Biochemist: The target is a NUMOD4 domain-containing protein from Dictyobacter: MMERLAEVRTINEAVWANVNGRNNGVYARMADGAIHRINRARRVRGVLQVHSLHTGSWVSPVEVYQA

The binder is an antibody Fv, numbered sequentially along each chain: VH: QVQLVQSGAEVKKPGASVKVSCKASGYTYTDGSANWVRQAPGQGLEWMGLIYLDDGETNYAQKLQGRVTMTTDTSTSTAYMELRSLRSDDTAVYYCARSSRSVPMAYWGQGTLVTVSS VL: DIQMTQSPSSLSASVGDRVTITCKASQNIYIDLGWYQQKPGKAPKRLIYSASNLQSGVPSRFSGSGSGTEFTLTISNLQPEDFATYYCQQEDVLPFTFGQGTKLEIK

In silico complex, binder last:
């Protein structure tokens, strides 16, 4: 069951724990339906952005969740 | 259109080093990743490592740790892979692959044959 | 490291056939699985990303499915140009390991 995450701090805590093997992976869904495994989050001028583990791109998701 | 052009084939002796370049054209983003993959003659694909273009952070395959260095030059849109202390079993075609915004390893270079022989 | 095991290692099929290639991961990789095609003397070409999404320019006769630990690539209406070796790759956690490959020969 997925758990939605909205705050930068919460997302970064989840990805840190995941990198250390303690929880499930953190993912971002894009408006076009693409899914990215993520390893960082930030807010730039109020906009949530996440860093894709796969592509290394900073993207603006419609949803962030933990699997 | 994104195109990746790699440097030419190399012939090396054991113990030497090789540095392969991969120049991107048509790539307009400053972030992304560059992966390096090699393929020994008649063998499958082996992931070597990646470098993130925004901050230069790298991750290497464990078997290559200590022998490989991946770098980028953002001013020329060129990624580099250097492999040191070459051995005969490093003979392979070395590919670079770069991401699109949504697809990892979407664009591939033509490959660079590195032959290590005495 | 996550090990990726493909089956079969090779197969032969006729033009017009439907073939399926399976890839198994040694642990859960969710949907973080890509498929590649490689023809002799050429660089690999990505076919599928995120288990089931078709790369731009890839014919719709290619499809991917699966999640967790077991994934399939299906080629319908096999064409002569589909003679190639096919690789899966897990993209969930570093290092992003490849399967050993499946050679498809067209009769």
């Amino acid at each position: 069951m997925m758990e939605r995450l909205a705050e930068v701090r919460t997302i970064n805590e989840a990805v840190w724990a995941n990198v250390n093997g303690r929880n499930n992976g953190v993912y971002a869904r894009m408006a076009d339906g693409a899914i990215h495994r993520i390893n960082r989050a930030r807010r730039v001028r109020g906009v949530l952005q996440v860093h894709s583990l796969h592509t290394g791109s900073w993207v603006s998701p419609v949803e962030v969740y933990q699997a | 259109q994104v195109q990746l052009v790699q440097s030419g084939a190399e012939v090396k002796k054991p113990g030497a080093s090789v540095k392969v370049s991969c120049k991107a054209s048509g790539y307009t983003y400053t972030d992304g990743s560059a992966n390096w993959v090699r393929q020994a003659p008649g063998q499958g694909l082996e992931w070597m490592g990646l470098i993130y273009l925004d901050d230069g952070e790298t991750n290497y395959a464990q078997k290559l740790q200590g022998r490989v260095t991946m770098t980028t030059d953002t001013s020329t849109s060129t990624a580099y892979m250097e492999l040191r202390s070459l051995r005969s079993d490093d003979t392979a075609v070395y590919y670079c692959a770069r991401s699109s915004r949504s697809v990892p390893m979407a664009y591939w270079g033509q490959g660079t044959l590195v032959t290590v022989s005495s | 490291d996550i090990q990726m095991t493909q089956s079969p290692s090779s197969l032969s099929a006729s033009v017009g056939d439907r073939v399926t290639i399976t890839c198994k991961a040694s642990q859960n990789i969710y949907i973080d699985l890509g498929w590649y095609q490689q023809k002799p003397g050429k660089a690999p070409k990505r076919l599928i990303y995120s288990a089931s999404n078709l790369q731009s320019g890839v014919p719709s006769r290619f499809s991917g499915s699966g999640s967790g630990t077991e994934f399939t690539l299906t080629i319908s209406n096999l064409q002569p140009e589909d003679f190639a070796t096919y690789y899966c790759q897990q993209e969930d956690v570093l290092p992003f390991t490849f399967g050993q490959g499946t050679k498809l020969e067209i009769k």

Where does it sit?

Structural biologist: Across the target's strands and loops, around the His54–Thr55 loop. All structures and effects here come from prediction, so real binding may differ.

Biochemist: VH Ser33 and Arg101 hydrogen-bond to target Thr55 and Trp58, respectively. VL Tyr30 touches target Asn24, Tyr27 and Ala67, and VL Phe96 meets target Leu53. How does VH S33N/R101E with VL Y30F/F96W stack up against the starting sequence?

Structural biologist: Predicted ahead, so it becomes the parent sequence. VH Asn33 bonds to the target backbone at both His54 and Thr55, while VH Glu101 touches target Thr55 and Val59. VL Phe30 keeps target Tyr27, and VL Trp96 only grazes target Leu53. Asparagine's longer reach may help, but no mutation is isolated.

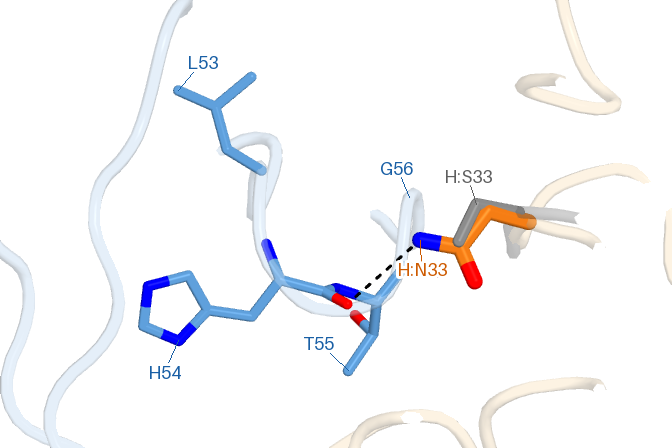
VH S33N beside target His54 and Thr55, with the old side chain gray, the new orange and target residues blue. Here and below, any dashes link polar atoms that lie close in one sampled model; the description keeps to bonds found in a majority of the models.

Biochemist: VH Asp31, Gly32 and Glu101 line the target's Thr55–Val59 stretch, and VL Asp92 bonds to target Tyr27 and Arg37. After VH D31P/G32M/E101V with VL D92E, is binding more or less avid?

Structural biologist: Much less, the prediction suggests, and the mutant has no reliable placement. Proline and methionine may distort a loop that pairs with the target backbone, though any of the four could contribute.

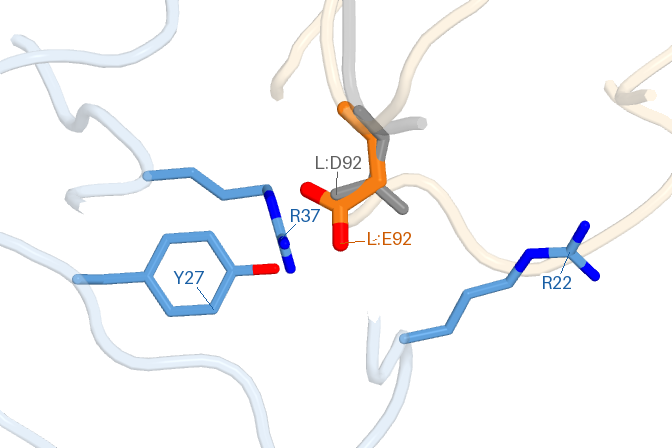
VL D92E overlaid on the parent's pose, near target Tyr27 and Arg37.

Biochemist: VL Asp32 rests against target His54. Is VL D32S a poorer binder than the parent sequence?

Structural biologist: No, it is predicted to be better, and we keep it. Serine only brushes target Ile35 and His54, so the gain may come from no longer partly burying a charge.

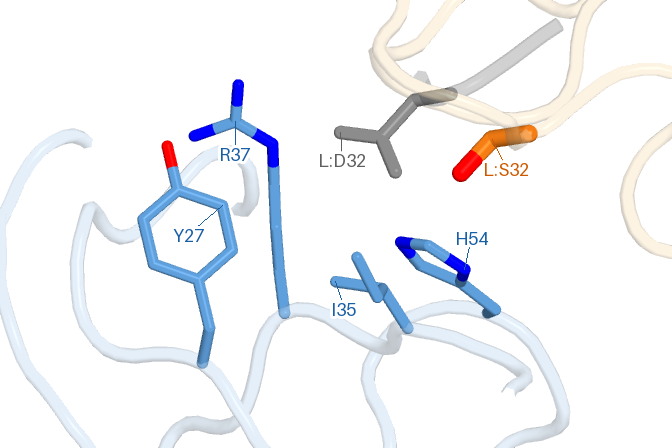
VL D32S near target Ile35 and His54.

Biochemist: VH Asp31 touches target Ser57 and Trp58. VL Tyr49 bonds to target Asp32, VL Ser50 meets target Ala34, and VL Leu94 has no consistent partner. Is VH D31H with VL Y49D/S50Q/L94Q an upgrade or a downgrade?

Structural biologist: A large predicted downgrade, with no dependable binding geometry. VL Asp49 might repel target Asp32, but the other mutations cloud that inference.

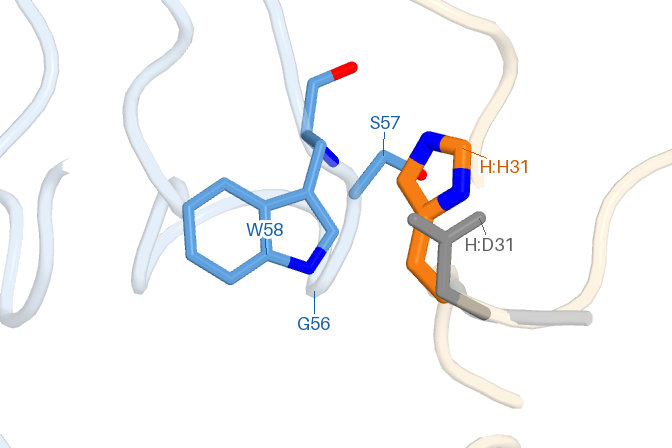
VH D31H overlaid on the parent's pose, near target Ser57 and Trp58.

Biochemist: How does VL S50D, replacing the serine against target Ala34, compare with the parent sequence?

Structural biologist: Far behind in predicted binding, and its position is uncertain. A carboxylate probably sits poorly beside the target's nonpolar Ala34 and acidic Asp32.

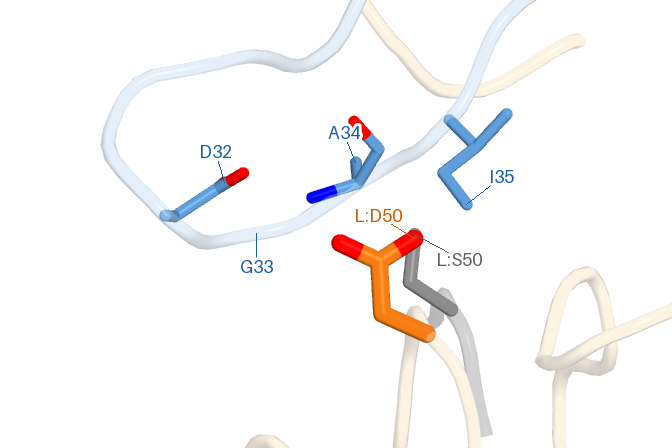
VL S50D overlaid on the parent's pose, near target Asp32 and Ala34.

Biochemist: VH Ser102 bonds through its backbone to target His36. Does VH S102T bind more or less avidly?

Structural biologist: Apparently neither; modelled binding looks unchanged, so serine stays. The bond persists, as it needs no particular side chain.

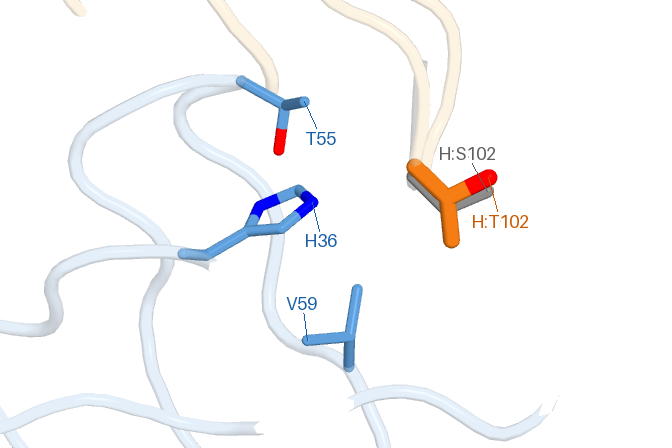
VH S102T near target His36, Thr55 and Val59.

Biochemist: VH Val103 lightly contacts target Thr55. Is VH V103Q a poorer binder?

Structural biologist: Yes, far poorer by prediction, with no settled complex. That slight contact doesn't explain it; perhaps valine supports its own loop in a way that longer, polar glutamine cannot.

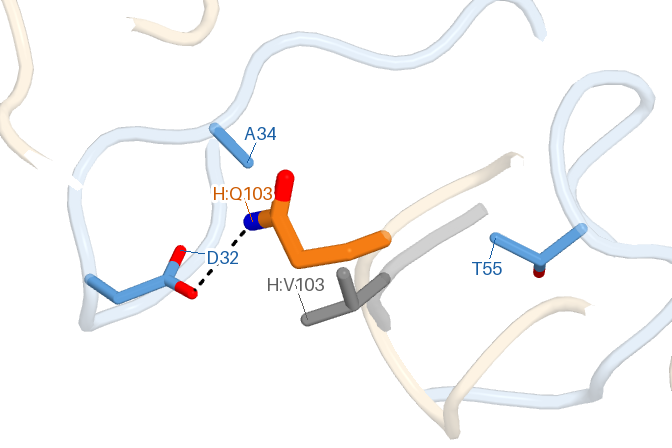
VH V103Q near target Asp32, Ala34 and Thr55.

Biochemist: VH Asp31, Asn33 and Tyr52 bond to the target backbone between Leu53 and Trp58, and VH Ser99 lies against target Thr55. Is VH D31N/N33S/Y52W/S99D an upgrade or a downgrade?

Structural biologist: A steep computed downgrade, leaving no trustworthy contacts. Tryptophan's bulk or aspartate's charge could disturb the fit around that loop, but their effects can't be separated.

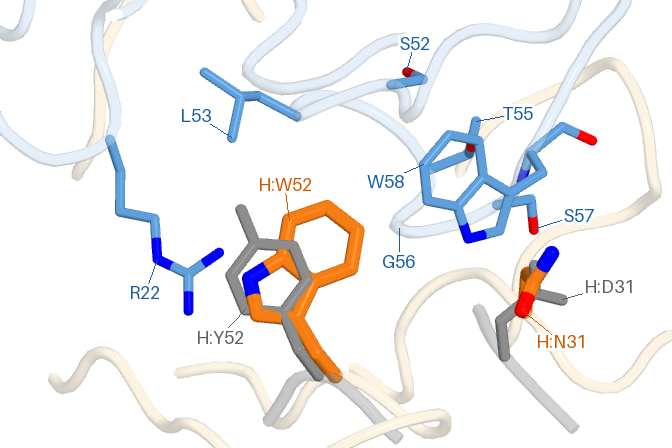
VH D31N/Y52W overlaid on the parent's pose, near target Leu53, Gly56 and Trp58.

Biochemist: How does VH S99R alone, replacing that serine against target Thr55, stack up?

Structural biologist: Far behind the parent sequence in the prediction, without a clear placement. The space beside target Thr55 probably cannot accommodate a long, charged side chain.

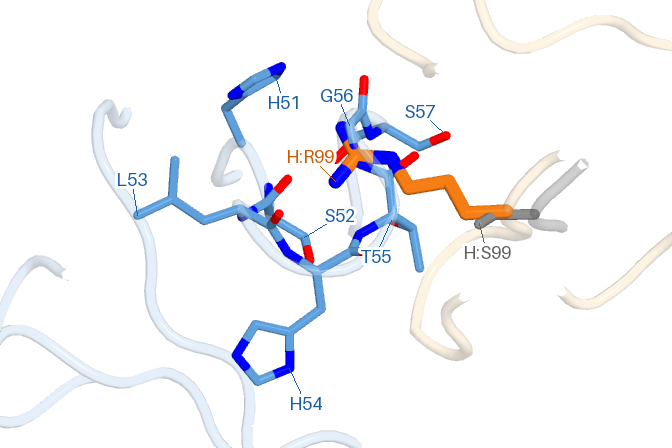
VH S99R overlaid on the parent's pose, near target His54 and Thr55.

Biochemist: VL Leu94 makes no lasting target contact. After VL L94G, is binding more or less avid?

Structural biologist: Less avid, as modelled, so leucine stays. Glycine finds no partner either, and although hydrogen bonds shift in VH, they don't explain the loss. Glycine may loosen the VL loop.

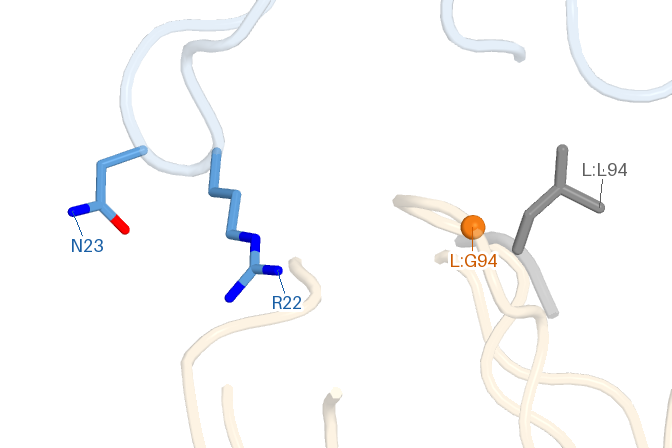
VL L94G with target Arg22 and Asn23.

Biochemist: VH Asn33, VH Ser99 and VL Glu91 hold the target's His54–Thr55 loop, while VL Asp92 forms a salt bridge with target Arg37. Is VH N33H/S99D with VL E91Q/D92S a poorer binder?

Structural biologist: Yes, it is expected to be much poorer, and no convincing arrangement emerges. Crowding the loop, burying a charge and losing the salt bridge are all plausible causes.

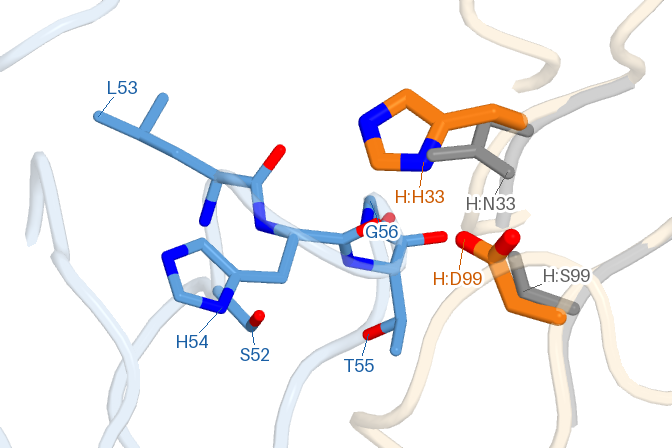
VH N33H/S99D overlaid on the parent's pose, near target His54 and Thr55.

Biochemist: VL Ile31 touches target Ala34 and Ile35, and VL Asn53 bonds to the backbone of target Asp32. Is VL I31F/N53L an upgrade or a downgrade?

Structural biologist: A large predicted upgrade, and the new parent sequence. VL Phe31 lies against target Ile35, and VL Leu53 covers target Gly33 and Ala34. Burying this nonpolar strand likely outweighs the lost hydrogen bond, though the credit belongs to the pair.

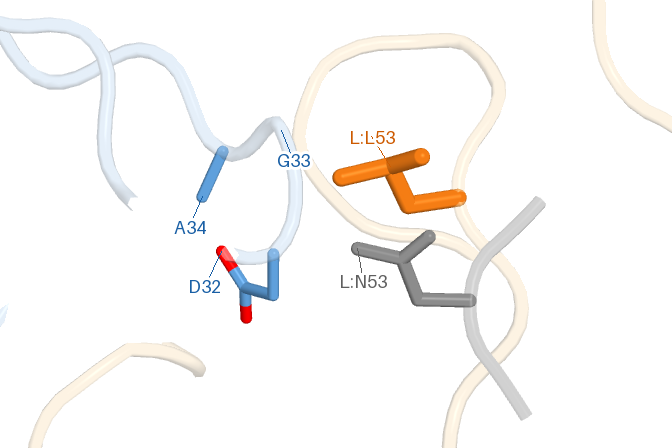
VL N53L beside target Asp32, Gly33 and Ala34.

Biochemist: VH Glu101 touches target Val59 and bonds through its backbone to target Thr55. How does VH E101D compare with the parent sequence?

Structural biologist: Roughly level in predicted binding, so glutamate stays. Aspartate keeps both contacts and adds a hydrogen bond to target Ser57, which may merely replace one with water.

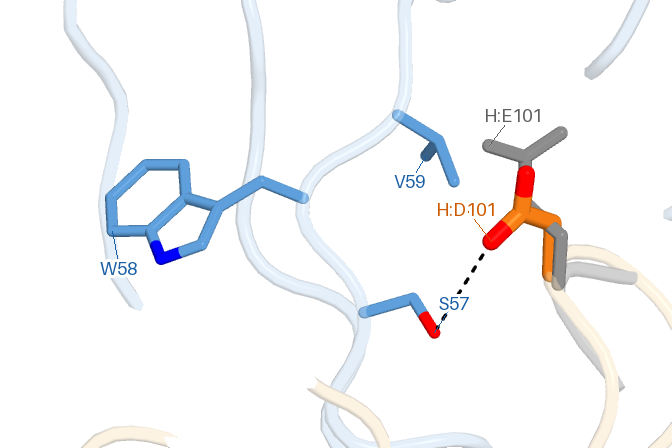
VH E101D near target Ser57 and Val59.

Biochemist: VH Asn33 bonds to target His54 and Thr55, and the backbone of VL Glu91 bonds to that same histidine. Does VH N33S with VL E91L bind more or less avidly?

Structural biologist: Apparently neither, by prediction, so the parent sequence stands. Serine keeps the bonds to target Thr55 but loses His54, while leucine keeps its backbone bond and adds packing against the histidine. The changes may cancel, or both may matter little.

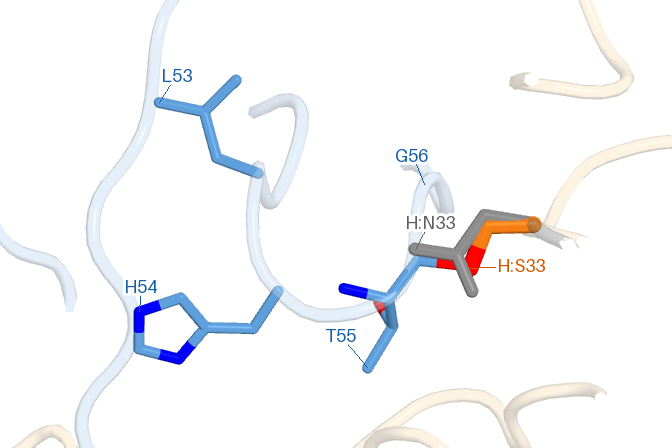
VH N33S beside target His54 and Thr55.

Biochemist: VH Gly32 pairs backbone to backbone with target Gly56, and VH Ser102 bonds to target Asp32 and His36. Is VH G32F/S102Q a poorer binder?

Structural biologist: Yes, far poorer as computed, with no well-defined complex. Both mutants that enlarge VH Gly32 fare badly, suggesting little room there, though neither isolates it.

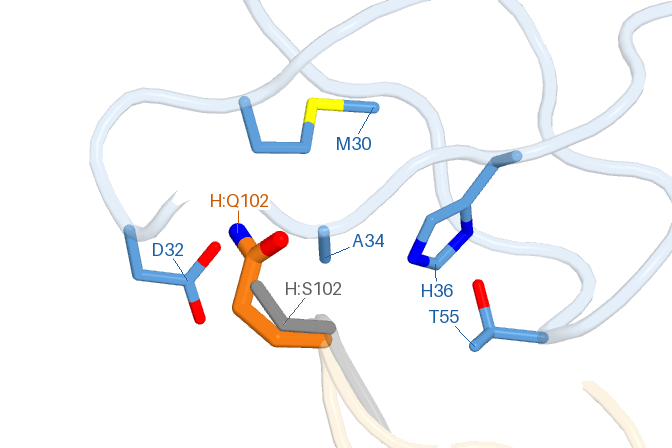
VH S102Q near target Asp32 and His36.

Biochemist: Which design comes out best overall?

Structural biologist: The one carrying VH S33N/R101E and VL Y30F/I31F/D32S/N53L/F96W, predicted to bind far better than the start: VH: QVQLVQSGAEVKKPGASVKVSCKASGYTYTDGNANWVRQAPGQGLEWMGLIYLDDGETNYAQKLQGRVTMTTDTSTSTAYMELRSLRSDDTAVYYCARSSESVPMAYWGQGTLVTVSS VL: DIQMTQSPSSLSASVGDRVTITCKASQNIFFSLGWYQQKPGKAPKRLIYSASLLQSGVPSRFSGSGSGTEFTLTISNLQPEDFATYYCQQEDVLPWTFGQGTKLEIK

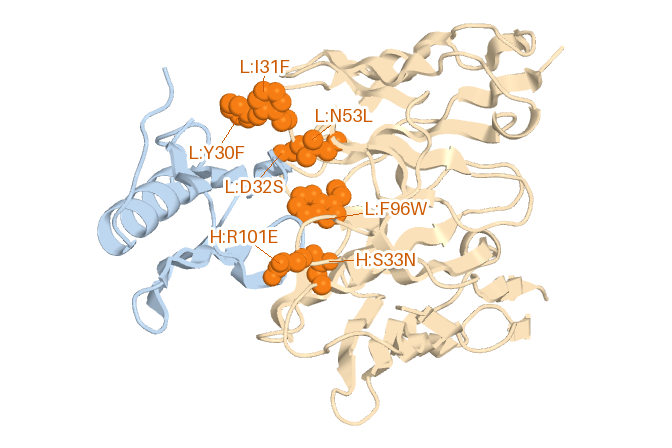
The final complex, with the target pale blue, the binder pale orange and mutated side chains as orange spheres.

Biochemist: So what does this target want from a binder?

Structural biologist: The predictions favor a close, hydrogen-bonded fit around the target's Leu53–Gly56 stretch: glycine at VH 32, compact neutral polar residues at VH 33, VH 99 and VL 32, and tyrosine at VH 52. They favor hydrophobic side chains at VL 31 and 53 over the target's Gly33–Ile35 strand. The best design also retains acids at VH 55 and VL 92, facing target Arg40 and Arg37, respectively.

They disfavor aspartate at VL 32 or 50, arginine at VH 99 and probably bulk at VH 32. They also favor keeping the nonpolar VH Val103 and VL Leu94, although those hardly touch the target.